User: The target is aspartate/glutamate leucyltransferase from Agarivorans. Its site combines an exposed strand edge, a hydrophobic patch and a polar, partly acidic rim, so a binder has to cover greasy side chains while satisfying hydrogen-bonding groups close by.

Target: MQLPIGLSQISPCPYLPEQKEQLCFTLCNSQQKTDYYPQLLALGFRRSGNELYRPACEHCHACQSLRVDTQGFSASRSQKRILNKNKLVTMQWEEELNQVDYRLFERYIAARHQDGSMYPASEESFFQFLSCDWSNTQYLKLFLNDQLIAVCVTDVQENAYSAVYTFFEPNLAQLSLGNLAVLMQISAAQQNNKSWLYLGYQVDNCKKMNYKRNYLPHQRFINGKWQ

Starting minibinder: MIDKMIALLANLLLQFAGESPNAKKLYEWIKKKYPEPAKYKFIIDPNLTLKQAKEYIKQFLDSYPQFKEIKEKAKDFLQ

A model of the two together, with the target as the first chain:
């Protein structure tokens, strides 16, 4: 597979202060993205909007793509407590985002991500960024008492789900909705016979990026191999 | 992320500025309009052809309505 790429300049790493970051972006057309997405995902690429990228840092290997073995998944004691606390939460697949989803996103960004690229929230950026022109993107939506409490932006592959972006009700922090969303995505993958849930990059020495290792069993993409 | 997207576009256009006057014109306009993003560098695949770059840029601009002005300025390049 030969796809044209672009390499970003080397700049300070956002996750590890002593390290440098460099990213690789695909420069292929949308049909090529559609055709090669399963292979690119398995090679450690991630989707952001309509773009596919991966870390290409020269001397740092800390960003490890991680995929959960959904069929072998075994919830930990703390994960079982989260599930038990949220027994009344239901999930539903939807093909499109709507205004209720946007209002939740608006609350989420305002409460948790004022320093992020999506702040301040706008309807235009929301519908553009969380949709994709060339991927089978679906939305796993979580409800409590008929109220929307989380949306999981999910790219659907033949044998896998990829968790692209998740947002949830910030006013329900006691329910651990970030972890609940991952657990519900694993359950959905089990129900639909998906072998893997890709969770993006695990960075062991970055507290904001080291939680994905808690979903077991999983594999990490290290030195060109899933192990 | 918007700044890196503009930077990628500028670097793609710069790669072909020597063989495409329209790429050069669009690059210079972007550099003037977005001077800080245009300073960010990418190393573009030397095997990328002008045809492939046009396909990528067209789809990129079609995907992001916030780049409507860039899309209008890109019409001659994208022919």
């Amino acid at each position: 597979m030969q796809l044209p790429i672009g390499l970003s300049q080397i700049s300070p790493c956002p996750y590890l202060p002593e390290q440098k970051e460099q990213l690789c972006f695909t420069l292929c057309n949308s049909q090529q993205k559609t055709d090669y997405y399963p292979q690119l995902l398995a090679l450690g690429f991630r989707r952001s909007g309509n773009e596919l990228y991966r870390p290409a840092c020269e001397h740092c290997h800390a960003c490890q793509s991680l995929r959960v073995d959904t069929q072998g998944f075994s919830a930990s004691r703390s994960q079982k407590r989260i599930l038990n606390k949220n027994k009344l939460v239901t999930m539903q697949w939807e093909e499109e985002l709507n205004q209720v989803d946007y209002r939740l996103f608006e609350r989420y960004i305002a409460a948790r991500h004022q320093d992020g690229s999506m702040y301040p929230a706008s309807e235009e950026s929301f519908f553009q960024f969380l949709s994709c022109d060339w991927s089978n993107t679906q939305y796993l939506k979580l409800f409590l008492n008929d109220q929307l409490i989380a949306v999981c932006v999910t790219d659907v592959q033949e044998n896998a789900y990829s968790a692209v972006y998740t947002f949830f009700e910030p006013n329900l922090a006691q329910l651990s909705l970030g972890n609940l969303a991952v657990l519900m995505q694993i359950s959905a993958a089990q129900q639909n016979n998906k072998s893997w849930l890709y969770l993006g990059y695990q960075v062991d020495n970055c507290k904001k990026m080291n939680y994905k290792r808690n979903y077991l069993p999983h594999q990490r993409f290290i030195n060109g191999k899933w192990q | 992320m918007i700044d890196k997207m503009i930077a990628l576009l500028a670097n793609l256009l710069l790669q072909f500025a020597g063989e495409s006057p329209n790429a050069k014109k669009l690059y210079e306009w972007i550099k003037k309009k977005y001077p800080e993003p245009a300073k960010y560098k990418f190393i573009i695949d030397p095997n990328l052809t002008l045809k492939q770059a046009k396909e990528y840029i067209k789809q990129f601009l079609d995907s992001y309505p916030q780049f409507k002005e860039i899309k209008e300025k890109a019409k001659d390049f994208l022919q």

How does this design meet that problem?

Advisor: All structures and binding changes here are computed predictions, not measurements. Binder residues 41 to 45 pair, backbone to backbone, with target Ile5, Leu7 and Gln9. Binder Leu8, Leu12, Ile44 and Tyr56 gather around target Leu27, while the fourth helix and the following loop meet the rim.

User: What does K4H+K41H do? Binder Lys4, in the first helix, forms a salt bridge with target Glu21, and loop residue Lys41 makes backbone hydrogen bonds to target Gln9.

Advisor: The pair is predicted to be deleterious, and the mutant has no reliably modelled pose. Histidine is shorter and mostly uncharged, so it may weaken the salt bridge, but the two edits cannot be separated.

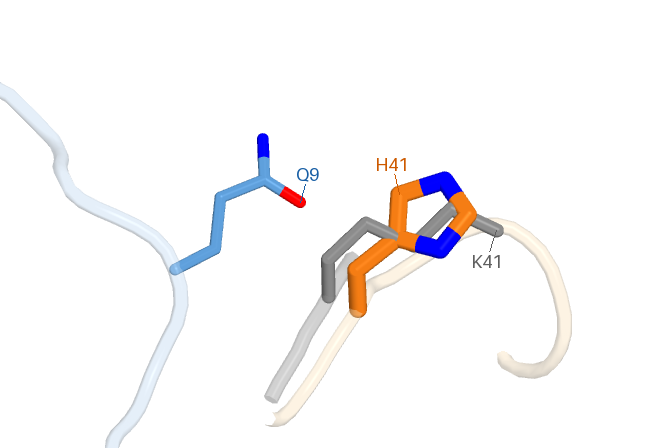
K41H beside target Gln9, with the old side chain gray, the new one orange and the target blue. Each close-up shows one of several predicted models, with close polar atoms joined by dashes; some don't hold up in repeat predictions, and the text doesn't count them.

User: And Q59M? In the fourth helix, binder Gln59 rests against target Asn29 and Ser30, hydrogen-bonding to the serine and its backbone.

Advisor: This mutant is predicted to bind worse. Its placement is uncertain, but methionine lacks glutamine's amide and probably cannot replace those hydrogen bonds.

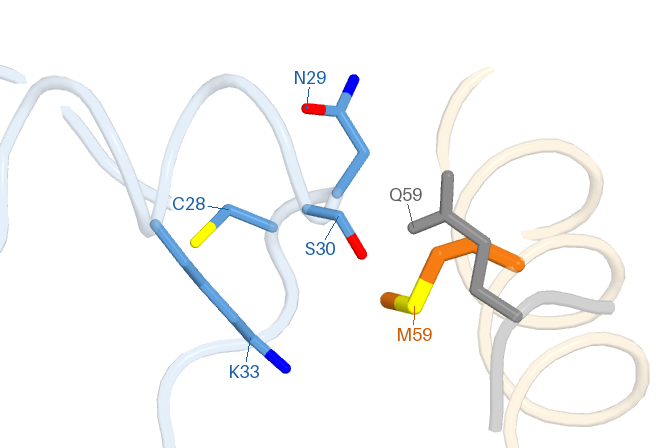
Q59M near target Cys28, Asn29, Ser30 and Lys33.

User: What about D45T+Y56F? Binder Asp45 touches target Pro4 and pairs with the Ile5 backbone, while binder Tyr56 lies against target Leu27 and hydrogen-bonds to Glu51.

Advisor: Worse binding is predicted, with no dependable pose. Phenylalanine lacks the hydroxyl that can bond to Glu51, a plausible cost, though the threonine may also contribute.

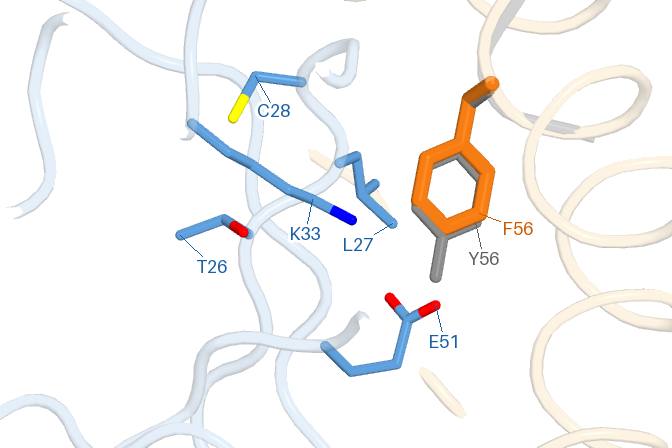
Y56F among target Thr26, Leu27, Cys28, Lys33 and Glu51.

User: How does Y40D+K41I fare? Just before the binder's strand, Tyr40 contacts target Ser8 and Gln9, and Lys41 bonds to Gln9 through its backbone.

Advisor: It is predicted to be strongly deleterious, and the complex cannot be modelled with confidence. A branched isoleucine beside a new negative charge might disturb the loop leading into the strand pairing.

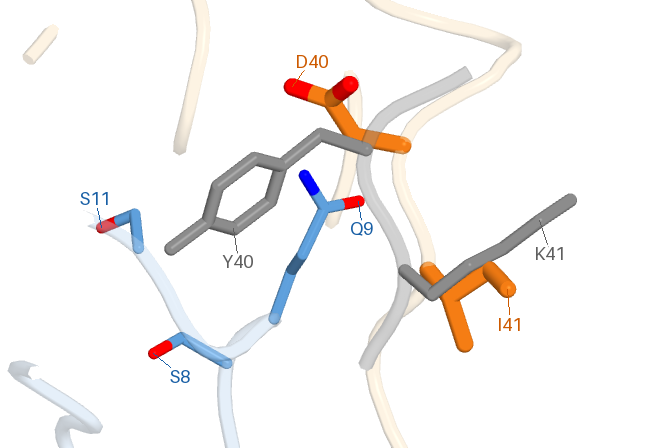
Y40D+K41I beside target Ser8, Gln9 and Ser11.

User: What about Q59D, replacing the glutamine that contacts target Asn29 and Ser30?

Advisor: The edit is predicted to be neutral, so the starting design stays. Aspartate still touches Asn29 and bonds to the Ser30 backbone, which suggests that a shorter polar group can serve. Elsewhere, gains such as binder Met1 meeting target Phe129 come with losses, including the salt bridge to target Glu21.

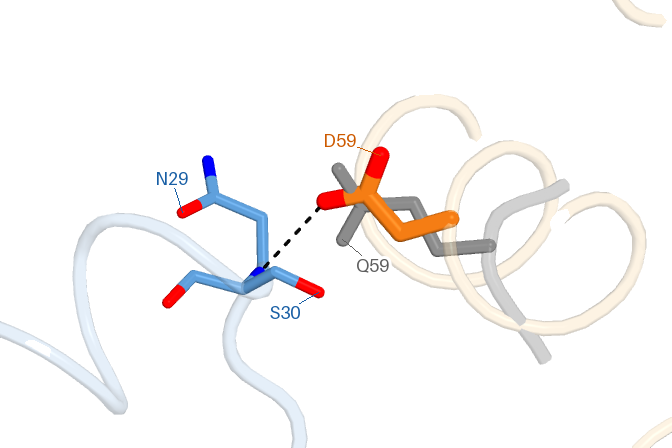
Q59D beside target Asn29 and Ser30.

User: And Q59D+P65V? Along with that same glutamine, it replaces binder Pro65, a loop residue lying against target Glu124 and Gln128.

Advisor: This combination is predicted to be beneficial and becomes the best design so far. Asp59 bonds to both the side chain and backbone of target Ser30, while Val65 only grazes Glu124 and Gln128. Since Q59D alone is neutral, P65V appears to make the difference, at least alongside aspartate. Its contacts do not explain why, though removing proline may let the loop relax.

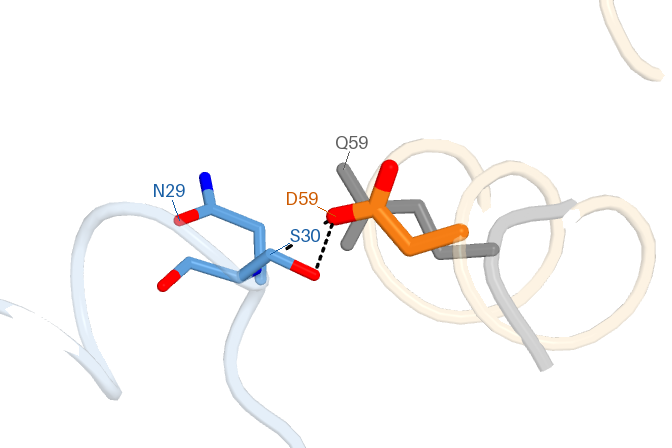
Q59D, as part of Q59D+P65V, with target Asn29 and Ser30.

User: From there, what does I44V+D59S do? Binder Ile44 reaches from the strand to target Leu27, and Asp59 engages target Asn29 and Ser30.

Advisor: The mutant is predicted to bind worse. Val44 makes only faint contact with target Ile5 and Leu27, and Ser59 bonds to Ser30 but no longer to its backbone. Either shortened side chain may lack the necessary reach.

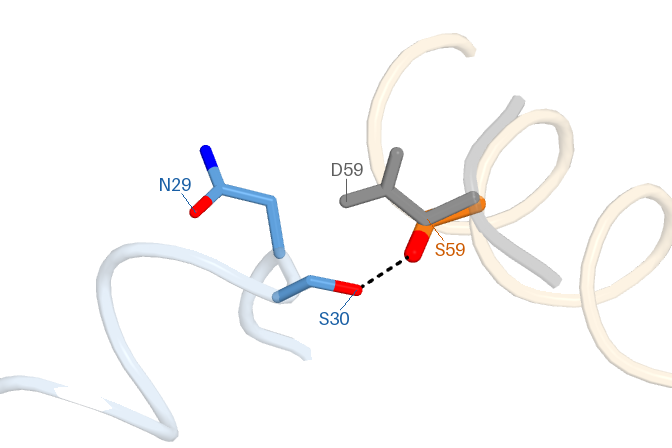
D59S beside target Asn29 and Ser30.

User: What about F60Y? Binder Phe60, in the fourth helix, sits against target Glu51.

Advisor: It is predicted to be deleterious. Tyrosine still rests on Glu51 but gains no hydrogen bond, so its hydroxyl may add bulk without compensation.

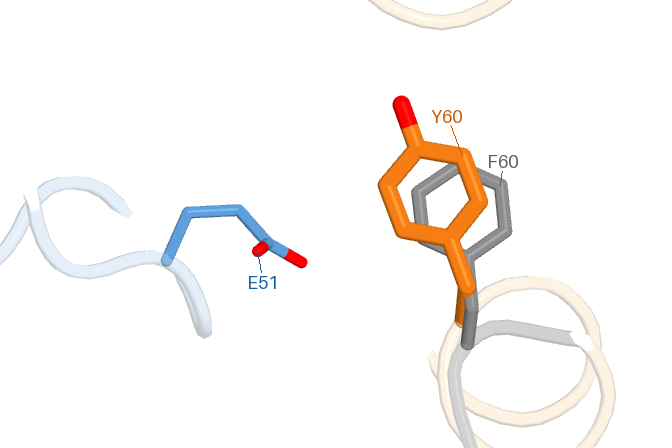
F60Y beside target Glu51.

User: And Q66E? Binder loop residue Gln66 touches target Glu124 and hydrogen-bonds to Gln128.

Advisor: The prediction is worse binding. Glu66 exchanges those contacts for a hydrogen bond to target Ser125. In this version of the loop, the lost contacts or repulsion from Glu124 may outweigh the new bond.

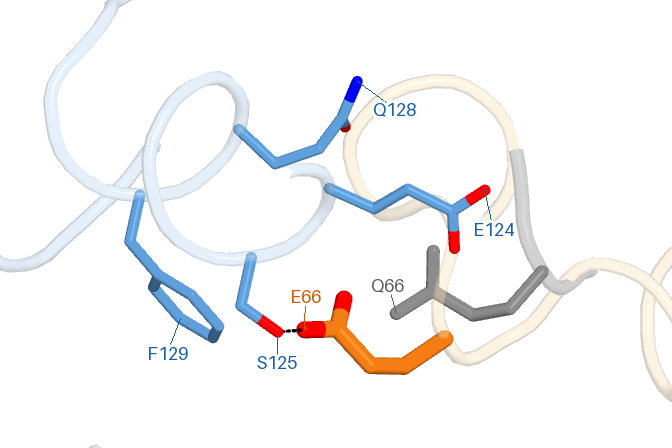
Q66E near target Glu124, Ser125, Gln128 and Phe129.

User: How about K41I+D59H? Binder Lys41 bonds to target Gln9, and binder Asp59 to target Ser30.

Advisor: This mutant is predicted to bind far worse, and no trustworthy pose emerges. Both mutants containing K41I fare very poorly, which casts suspicion on isoleucine, but a bulky histidine could also fit badly beside Ser30.

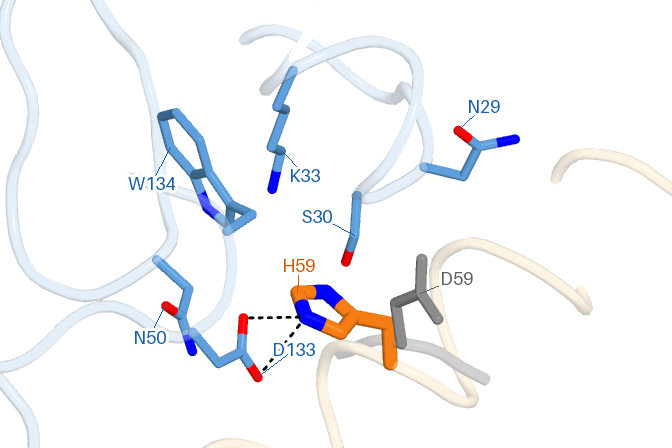
D59H with target Asn29, Ser30, Lys33, Asn50, Asp133 and Trp134.

User: What does F60S do, replacing the ring that rests on target Glu51?

Advisor: It is predicted to be beneficial and is carried forward. Ser60 hardly contacts Glu51, but binder Met5 now reaches that residue and binder Met1 meets target Phe25, while contacts with target Phe129 are lost. Removing a large hydrophobic ring beside a carboxylate may let the first helix settle more favorably.

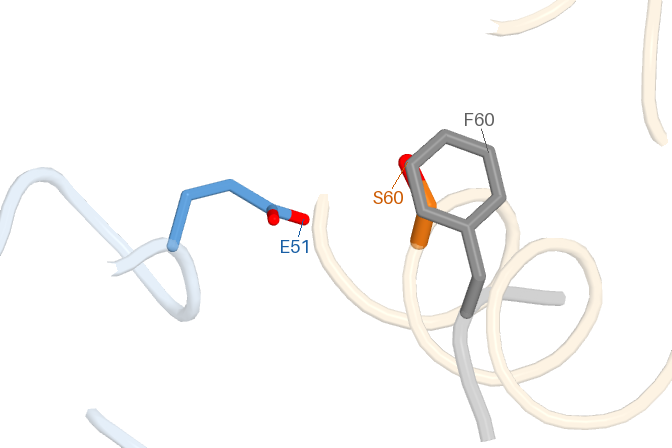
F60S beside target Glu51.

User: And F42Y+Q66S? Binder Phe42, on the strand, covers target Leu7, Ser8 and Phe25, while Gln66 now just brushes target Ser125.

Advisor: Together they are predicted to be deleterious. Ser66 gains hydrogen bonds to target Glu124 and Gln128, but Tyr42 loses Leu7, and binder Ser63 loses its bond to target Asn50. A hydroxyl may suit the hydrophobic patch poorly, although neither edit is tested alone.

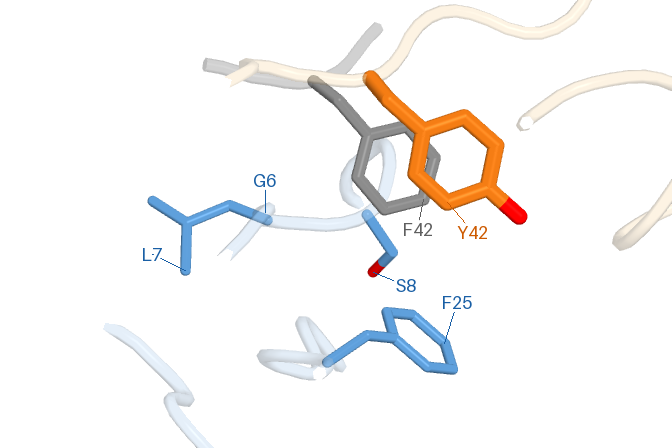
F42Y against target Gly6, Leu7, Ser8 and Phe25.

User: What about L12M+D59L? Binder Leu12, in the first helix, contacts target Leu27, and Asp59 bonds to the backbone of target Ser30.

Advisor: Much worse binding is predicted, with no reliable placement. A leucine side chain cannot accept that hydrogen bond, which echoes Q59M, though Met12 might also upset the packing near Leu27.

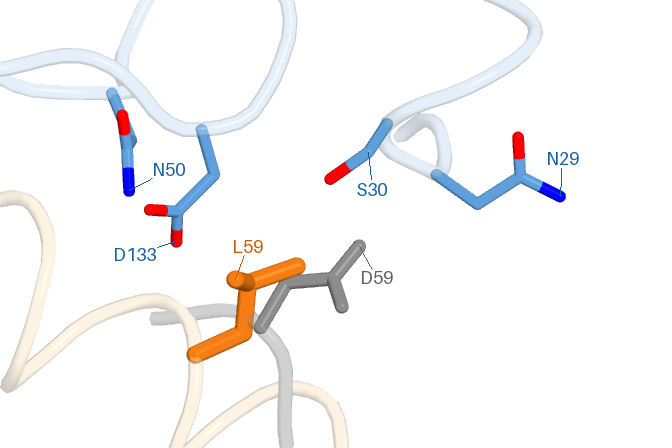
D59L laid onto the earlier design's pose, near target Asn29, Ser30, Asn50 and Asp133.

User: How does Y40Q fare? In the best design so far, binder Tyr40 has no persistent contact with the target.

Advisor: This mutant is predicted to bind better, and the edit is kept. Gln40 only skims target Gln9, so the contacts do not explain the gain. An uncharged, flexible polar residue may simply suit this loop.

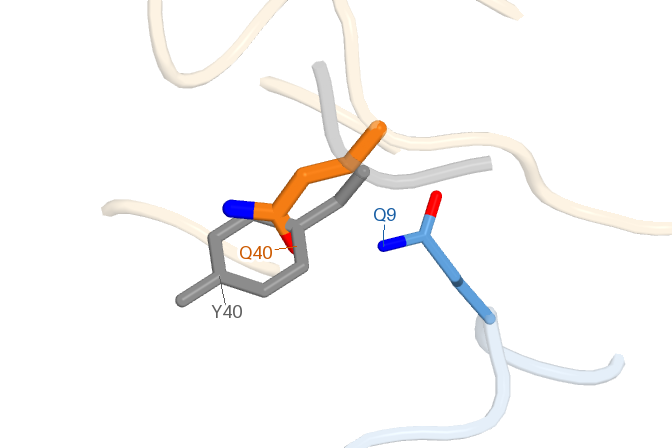
Y40Q beside target Gln9.

User: And F42V+D59S? Binder Phe42 now spans target Gly6, Leu7, Ser8 and Phe25, and Asp59 bonds to target Ser30 and its backbone.

Advisor: The pair is predicted to be deleterious. Val42 retains only light contact with Leu7 and Ser8, and Ser59 again misses the backbone bond. Both losses could matter, and new contacts elsewhere apparently do not offset them.

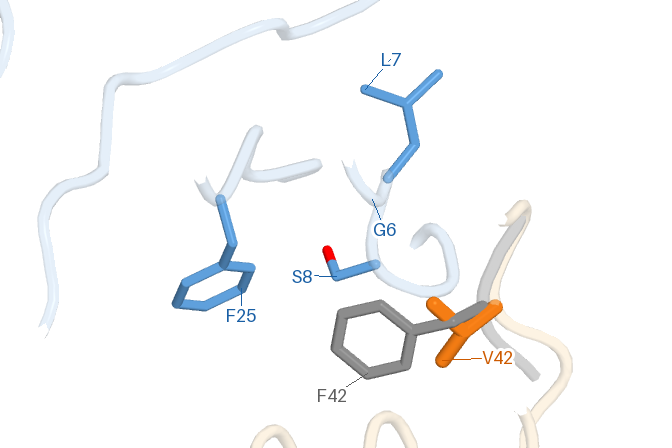
F42V near target Gly6, Leu7, Ser8 and Phe25.

User: What about M5L+Q66E? Binder Met5, in the first helix, lies against target Phe25 and Glu51, and Gln66 lightly touches target Ser125.

Advisor: Better binding is predicted, so both edits are kept. Each new residue keeps its predecessor's contacts, while binder Tyr64 gains packing and a hydrogen bond at target Asn50. Leucine may steady the helix against Phe25. The earlier result for Q66E points toward M5L, but Gln66 has less contact to lose in this background, so neither edit can take sole credit.

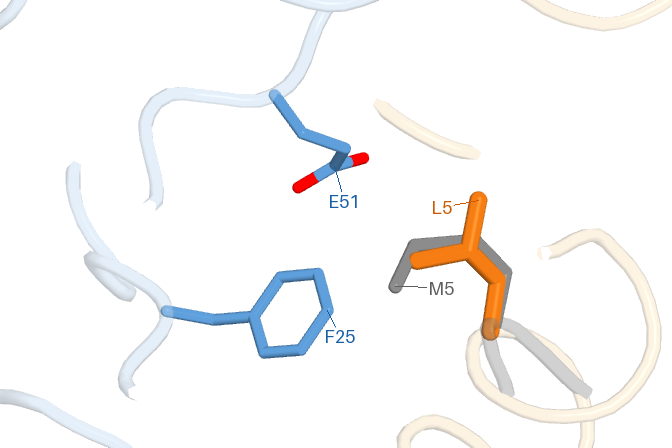
M5L beside target Phe25 and Glu51.

User: Which design ranks best overall?

Advisor: The one carrying M5L+Y40Q+Q59D+F60S+P65V+Q66E. It is predicted to bind far better than the start, with a confidently modelled interface.

Its sequence: MIDKLIALLANLLLQFAGESPNAKKLYEWIKKKYPEPAKQKFIIDPNLTLKQAKEYIKDSLDSYVEFKEIKEKAKDFLQ

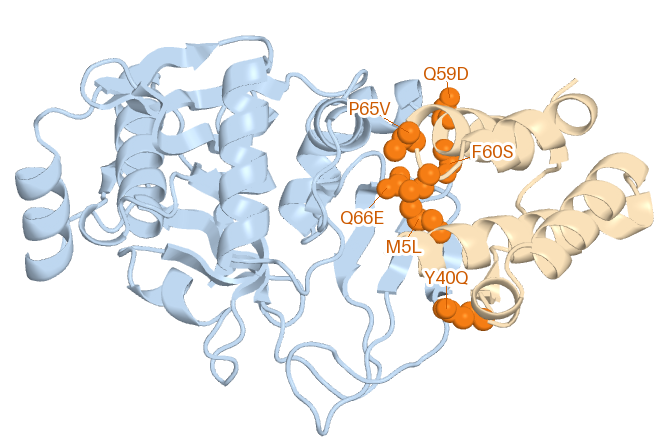
The whole final complex, with the target pale blue, the binder pale orange and side chains that differ from the start as orange spheres.

User: So what does this target want from a binder?

Advisor: The predictions favor backbone pairing from binder Lys41, Ile43 and Asp45 to the target's strand edge, backed by hydrophobic side chains with enough reach. Binder Phe42 and Leu5 cover target Phe25, while binder Leu8, Ile44 and Tyr56 cover target Leu27.

At the rim, they favor a hydrogen-bond acceptor such as aspartate at binder position 59, facing target Ser30, and a small serine at 60. Binder Tyr56, Ser63 and Tyr64 supply hydrogen bonds around target Asn50 and Glu51, and binder Lys4 and Lys68 pair with target Glu21 and Glu124, respectively. In the binder's loops, glutamine is preferred at 40 and valine at 65.

They disfavor a hydrophobic side chain at binder position 59 and an aromatic ring at 60. With less certainty, because those edits come in pairs, they also argue against replacing Lys41 or Phe42, shortening Ile44, or removing the hydroxyl of Tyr56.